# Shaping a minibinder against a YbhB/YbcL family protein

The target was a bacterial Raf kinase inhibitor-like protein of the YbhB/YbcL family: MDISSPAFNDGGFIPDNYTCTSYNLSPPLKWDDVPAGTESFALICDDPDAPFGTWVHWVIFNIPKDVRSLDENVLKVSHLDNGIMQGINSFGKFGYGGPCPPPGSAHHYFFKLYALDKNLRITGEITGEKLISAIKGHILEETQLVGLYRR

The starting design was a 92-residue minibinder: NSNLSPGERRKRRLEKMLASVYDQQDLVPGHKVNLRARYLRMLREQAGGGSLSEREKQEKIQAYKDYMTFHNALQRYLKRDKARLKELLRQM

Predicted structure:
Amino acid sequence: MDISSPAFNDGGFIPDNYTCTSYNLSPPLKWDDVPAGTESFALICDDPDAPFGTWVHWVIFNIPKDVRSLDENVLKVSHLDNGIMQGINSFGKFGYGGPCPPPGSAHHYFFKLYALDKNLRITGEITGEKLISAIKGHILEETQLVGLYRR
Amino acid sequence: NSNLSPGERRKRRLEKMLASVYDQQDLVPGHKVNLRARYLRMLREQAGGGSLSEREKQEKIQAYKDYMTFHNALQRYLKRDKARLKELLRQM
Repeated sequence: MDISSPAFNDGGFIPDNYTCTSYNLSPPLKWDDVPAGTESFALICDDPDAPFGTWVHWVIFNIPKDVRSLDENVLKVSHLDNGIMQGINSFGKFGYGGPCPPPGSAHHYFFKLYALDKNLRITGEITGEKLISAIKGHILEETQLVGLYRR
Repeated sequence: NSNLSPGERRKRRLEKMLASVYDQQDLVPGHKVNLRARYLRMLREQAGGGSLSEREKQEKIQAYKDYMTFHNALQRYLKRDKARLKELLRQM
């Protein structure tokens, strides 16, 4: 399983449109080579370079097993079409919050995609930590796309 | 290919820019509050016999100051940019 973006290369810089410097849109993503038995996907975007522990930028889950891409600018709400759900990021908001570091060295932003053997039954608001706990033992495969950003 | 006139394309671009300013304004308070909470937690842990060296502690204090200085400036910039975009749209 491989995840990529039409907007930036793995290990490349995230364009300003997908950061707090400009429009703060979620980037377009696509993936392929999905394992047999996949019932849903989950994705977490996080920054481990943040000064006080990993900063979670995006929590999205229950992506249908037949979906292979997300367009840019996913709505910043808890419930999307087709049963897709989003959790609370480290900014305290649903959905995607883009890179927003002060000027300095580049940060690494990991878009981690998980192919799961089930759909998740989640009640209430979920964080990245709670999502990881909920999918433990249900991950068929994981892959990541790394973006860089600096101001 | 666009079905919009040049004036309509410019107006749509300005509206997208203004929507982006509102999204950024909504994001910054949560960033500051949650970063401050993590920072204060770090300070309490270090006062209770934490494992950071004095150099590491000072680096984290400086990182917090840099983040807060930046976000305070960003909030001021966003207020000014919002006012300008609203005026440009009103004149169209």

Let's begin with the site, which was mostly loops. The binder's first helix ran from the target's Ser22 and Tyr23 across an aromatic patch of Phe91, Trp55 and Phe52. Its second helix lay against the target's Pro51, Phe52, Pro101 to Pro103, and Arg151.

All structures and binding effects here were predicted by a model, and experiments might show something different. Each mutant was compared with its parent, the best design up to that point.

## The Ser22 loop and the proline stretch

We start with Q24R. The binder's Gln24 hydrogen-bonded to the backbone of the target's Ser22. The mutant scored far below the parent, and the model could not place it reliably. Arginine is longer and charged, but without a trustworthy structure the cause stayed unclear.

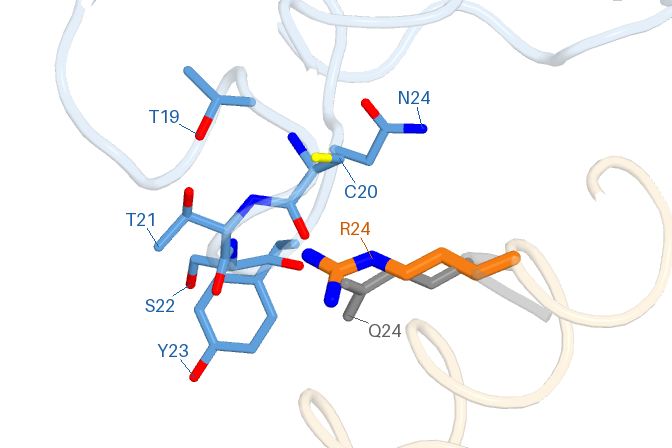
Q24R laid onto the parent's pose near target Thr19 to Asn24, with the old side chain gray, the new one orange and target residues blue. Each close-up shows one of several predicted models, with close polar atoms joined by dashes; a bond that most other predictions lack is treated as absent in the text.

Over on the second helix, F70S replaced a ring that rested against the target's Pro102, Pro103 and Arg151. The predicted effect was positive, and this became the parent. Ser70 kept the Pro102 contact and hydrogen-bonded to Arg151, while the binder's Asp66 now reached Pro102. A small polar group probably suited the arginine and let the helix settle against the prolines.

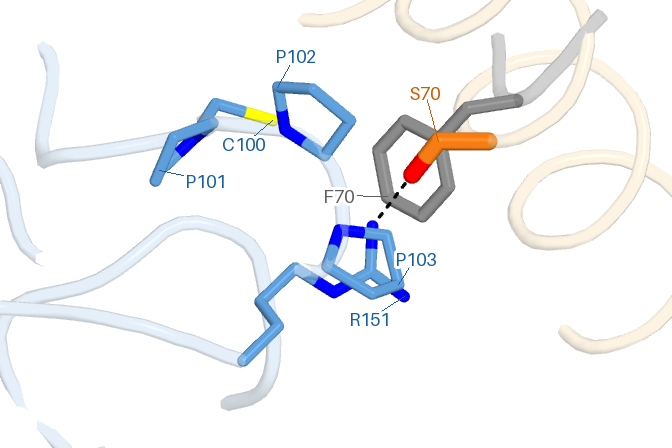
F70S beside target Cys100, Pro101 to Pro103, and Arg151.

## The aromatic patch and its flanks

H31L/L74V changed both helices. The binder's His31 lay against the target's Trp55 and Phe91, and Leu74 grazed Cys20 and Cys100. The mutant scored about level with the parent, which was retained. Leu31 touched the same rings, and Val74 brushed Pro103 and Arg151. The first helix gained contacts around the target's Cys20 but lost some elsewhere, including Leu35's with Trp55. Leucine seemed a workable partner for the rings, though the two substitutions could have offset each other.

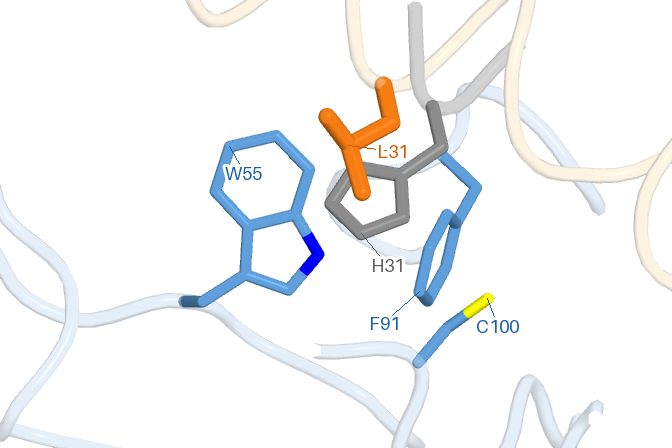
H31L with target Trp55, Phe91 and Cys100.

Q24R then came up on the Ser70 parent, where the binder's Gln24 bonded to the backbone of the target's Cys20. The predicted effect was strongly negative, again with no dependable binding mode. Serine at position 70 had not made this substitution acceptable.

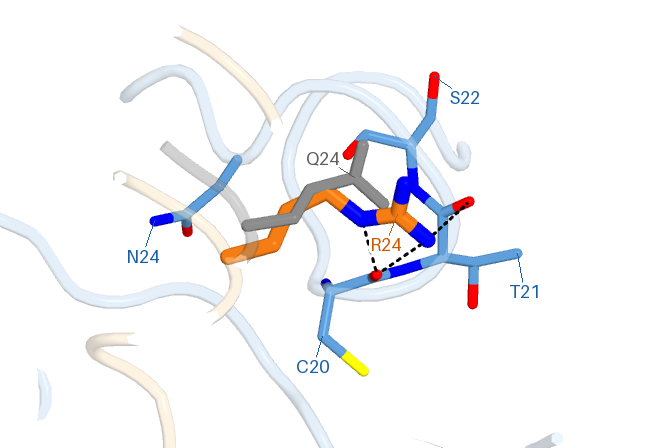
Q24R near target Cys20, Thr21, Ser22 and Asn24.

Now consider R38D. The binder's Arg38 lay against the target's Phe52 and Trp55, hydrogen-bonding to Ser90 and to the backbone of Phe52, Gly53 and Thr54. This mutant fell far below the parent and could not be docked convincingly. Arginine offers a long reach and a flat tip rich in hydrogen-bond donors. Short, negative aspartate presumably could replace neither.

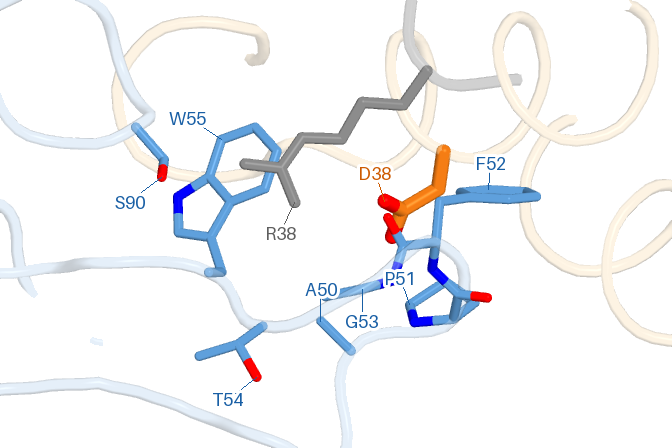
R38D laid onto the parent's pose among target Ala50 to Trp55 and Ser90.

H31Q put an amide in place of the binder's histidine ring against the target's Trp55 and Phe91. The result was a large negative predicted effect and an uncertain placement. Since leucine had been tolerated in a double mutant, the position probably needed a ring or a nonpolar surface, and glutamine supplied too little of that.

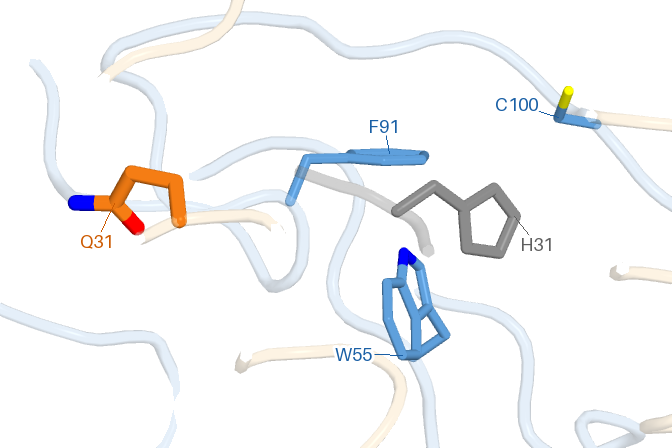
H31Q laid onto the parent's pose by target Trp55, Phe91 and Cys100.

Next came Q24R/K86E. The binder's Gln24 bonded to the target's Cys20 backbone, while Lys86, on the second helix, had no lasting contact with the target. The pair scored above the parent and was carried forward. Arg24 bonded to the backbone of Cys20 and Ser22 and leaned on Ser22. The neighboring Asp23 picked up the target's Asn24 and Lys76.

Notice that Q24R alone had scored far below this very parent, so K86E mattered in the combination. Yet Glu86 made no lasting contact either, and it was never tested alone. It may have offset the added positive charge, but the contacts did not explain its role.

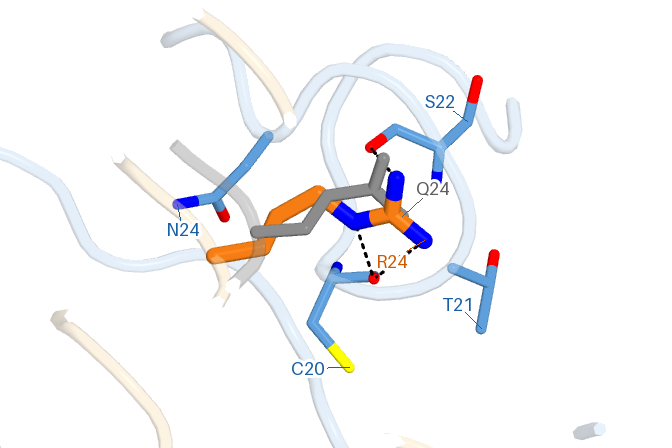
Q24R with target Cys20, Thr21, Ser22 and Asn24.

On the new parent, H31Q replaced a binder histidine that now touched the target's Cys100 as well as Trp55 and Phe91. The mutant scored far below the parent, with no reliable complex. Seeing this in two backgrounds strengthened the inference that a flexible amide fitted this nonpolar surface poorly.

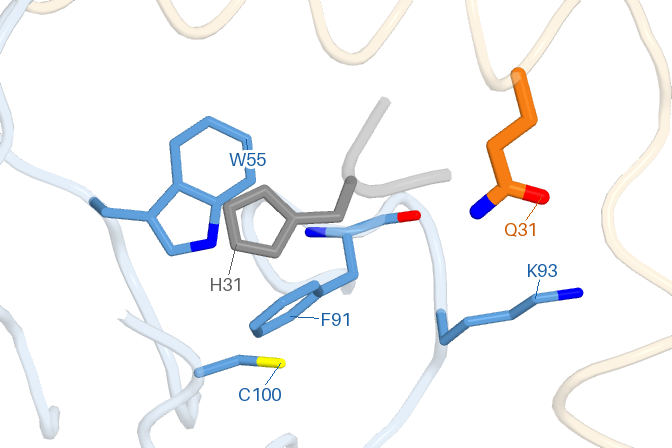
H31Q laid onto the parent's pose near target Trp55, Phe91, Lys93 and Cys100.

## Around Pro51, Lys93 and Cys20

A63K lengthened a small binder residue that sat against the target's Pro51. The predicted effect was negligible, so the parent stayed. Lys63 still touched Pro51 and found no new partner. Its hydrocarbon stem probably did the job of alanine's methyl group, leaving the charge in solvent.

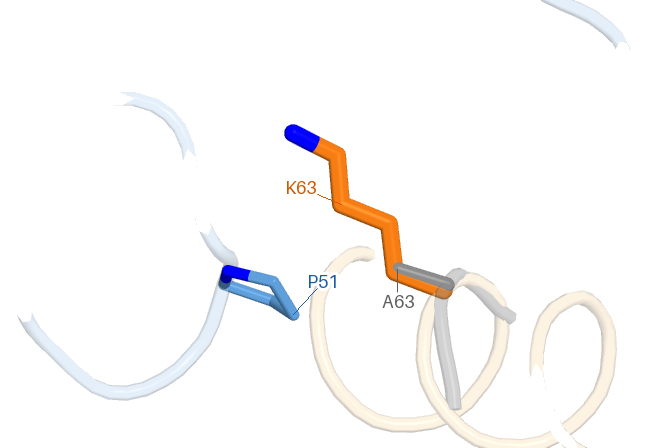
A63K next to target Pro51.

In D26Y, the outgoing binder aspartate lay against the target's Lys93 and formed a salt bridge with it. The mutant came in below the parent. Tyr26 still touched the lysine, but the charge pairing was gone, and the ring apparently did not make up for it.

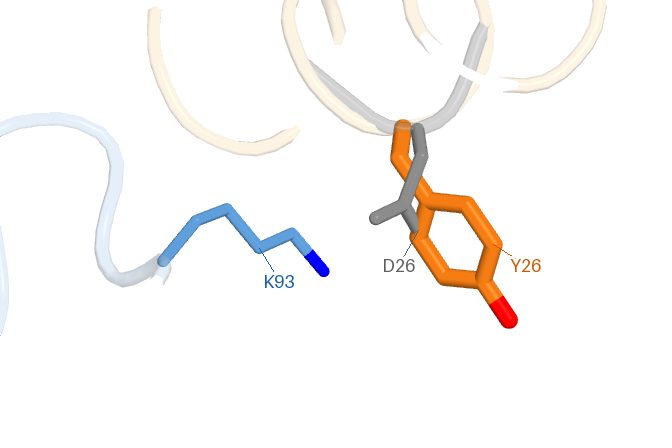
D26Y next to target Lys93.

L74V, now on its own, shortened the binder leucine that skimmed the target's Cys20 and Cys100. The predicted effect was negative. Val74 only brushed Arg151. Valine has less reach and is less comfortable in a helix, either of which might explain the cost. In the earlier double mutant, H31L or the different background may have masked it.

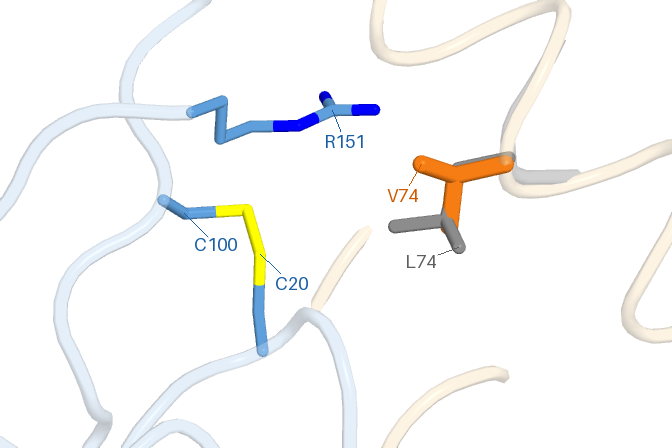
L74V with target Cys20, Cys100 and Arg151.

## The second helix and Phe52

Y64R/L74M altered the binder's Tyr64, which lay against the target's Phe52, along with Leu74 and its light touch on Cys20 and Cys100. The pair scored far below the parent, and its position on the target was uncertain. Trading an aromatic neighbor of Phe52 for a charged one was a plausible cause, but neither substitution was tested separately.

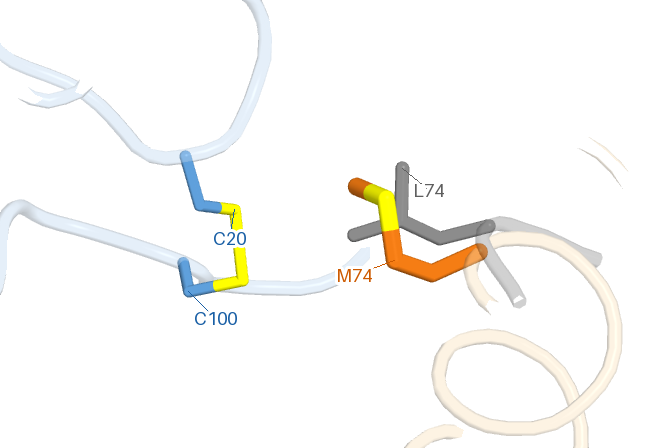
L74M laid onto the parent's pose near target Cys20 and Cys100.

K60V/S70W touched two hydrogen-bonding binder residues. Lys60 bonded to the target's Pro51 backbone and rested on Phe52, while Ser70 met Pro102 and bonded to Arg151. Here the predicted effect was strongly negative, and no credible complex emerged. Valine's side chain cannot hydrogen-bond, and tryptophan restored bulk where serine had outscored phenylalanine. Either or both could have been responsible.

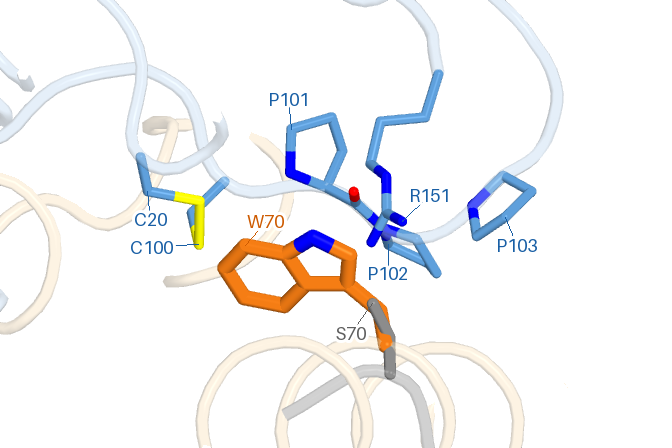
S70W laid onto the parent's pose by target Cys20, Cys100 to Pro103, and Arg151.

## Along the first helix

R38F put a ring where the binder's arginine touched the target's Phe52 and Trp55 and bonded to Ser90 and the backbone from Phe52 to Thr54. It scored far below the parent and lacked a reliable placement. Aromatic neighbors evidently were not enough to make this a place for phenylalanine. Taken with R38D, the result suggested that arginine's reach and hydrogen-bond donors were both valuable.

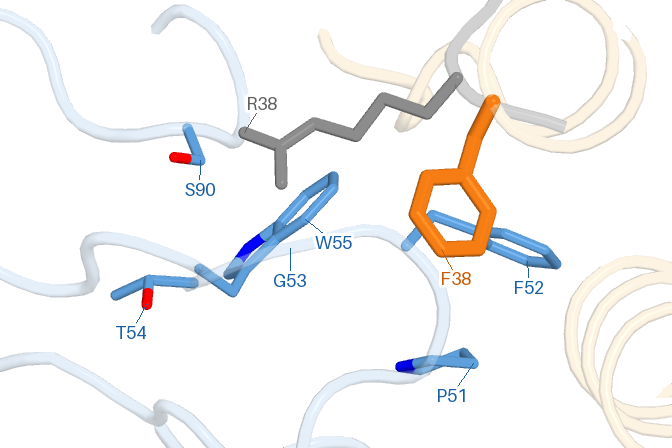
R38F laid onto the parent's pose among target Pro51 to Trp55 and Ser90.

P29A changed a binder proline that had no persistent contact with the target. The mutant scored above the parent and took its place. Ala29 stayed off the target too, but the binder's Leu27 gained contacts with the target's Cys20 and Gly97, and Leu74 now rested firmly on Cys20. Proline interrupts a helix's backbone hydrogen bonding, so alanine probably let this helix seat its other residues better.

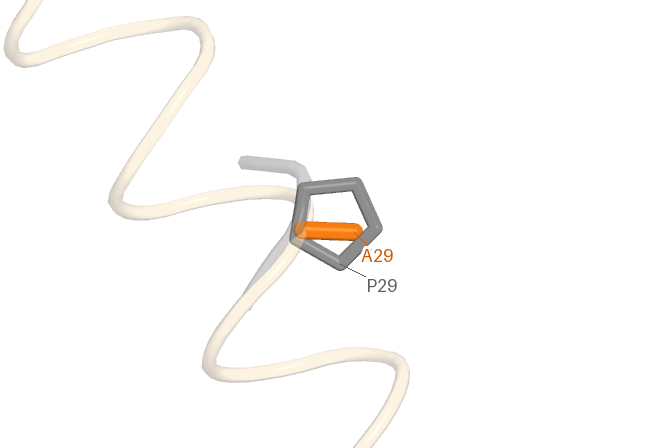
P29A, with no target residue close enough to be drawn.

Y39Q removed one of the binder's rings from the target's Phe52. The prediction was essentially unchanged, and the parent was kept. Gln39 still lay against Phe52, suggesting that a side chain with enough reach could serve here without being aromatic.

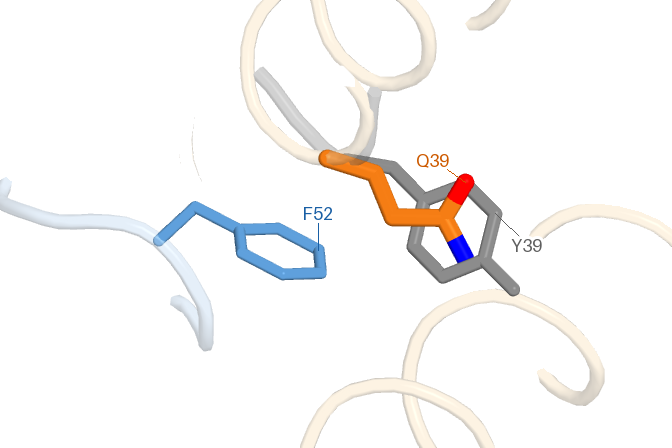
Y39Q beside target Phe52.

Then came S20D/R24Y. The binder's Ser20 touched the target's Tyr23, and Arg24 leaned on Ser22 while bonding to the backbone of Cys20, Thr21 and Ser22. The predicted effect was large and negative. Tyr24 kept bonds to those same residues and lay against each of them, but Asp20 lost hold of the target. The binder's Asp23 also lost its bond to Asn24 and its salt bridge with Lys76. Those losses may have outweighed the tyrosine's added contact, though the blame could not be divided between the substitutions.

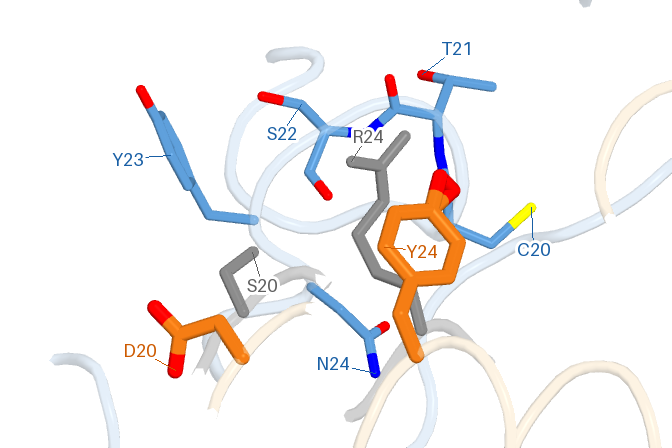
S20D/R24Y along target Cys20 to Asn24.

Y39N placed a short amide where the binder's Tyr39 met the target's Phe52. This mutant landed far below the parent, and the model could not settle on a complex. Compare it with glutamine, which was tolerated. Asparagine is one carbon shorter and a poorer helix former, so it may have missed Phe52 or weakened the helix.

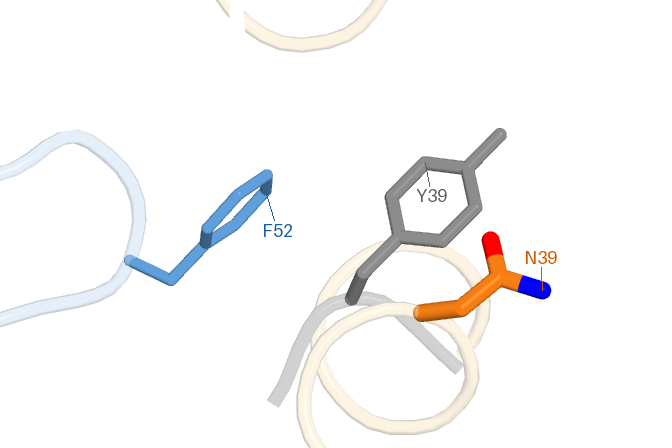
Y39N laid onto the parent's pose beside target Phe52.

## What the target wanted

The best design carried Q24R/P29A/F70S/K86E. It scored far above the starting design, with a confidently predicted interface: NSNLSPGERRKRRLEKMLASVYDRQDLVAGHKVNLRARYLRMLREQAGGGSLSEREKQEKIQAYKDYMTSHNALQRYLKRDKARLEELLRQM

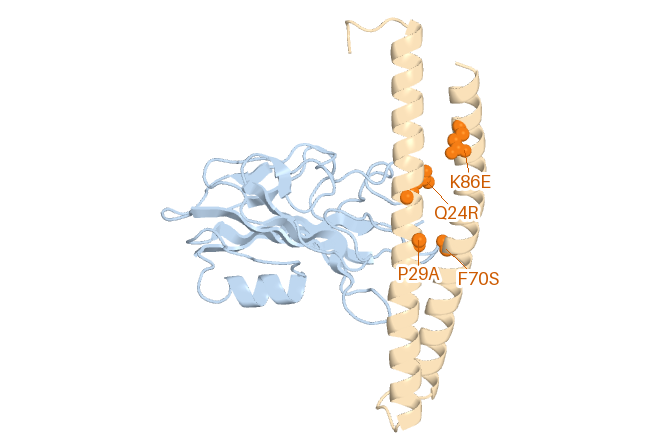
The final complex, with the target pale blue, the binder pale orange and side chains that differ from the start as orange spheres.

So what did the predictions favor? At the center, they favored arginine at binder position 38, bonding to the target's Phe52 to Thr54 backbone and Ser90. Position 31 needed histidine, or possibly leucine, against Trp55 and Phe91. Around the target's Phe52, position 39 took tyrosine or glutamine. The binder's Lys60 and Tyr64 looked worth keeping there, although each was changed only in a pair.

At the edges, the predictions favored a small hydrogen-bonding residue at binder position 70, facing the target's Arg151, and leucine at 74, reaching Cys20. Position 63 accepted alanine or lysine. Aspartate outscored tyrosine at 26, though its salt bridge was not among the final contacts. Arg24 suited the target's Cys20 to Ser22 backbone, but helped only alongside Glu86. Away from the contacts, helix-friendly alanine was preferred to proline at 29.

The predictions argued against aspartate or phenylalanine at binder position 38, glutamine at 31, asparagine at 39, valine at 74 and bulky rings at 70, and against introducing Arg24 by itself.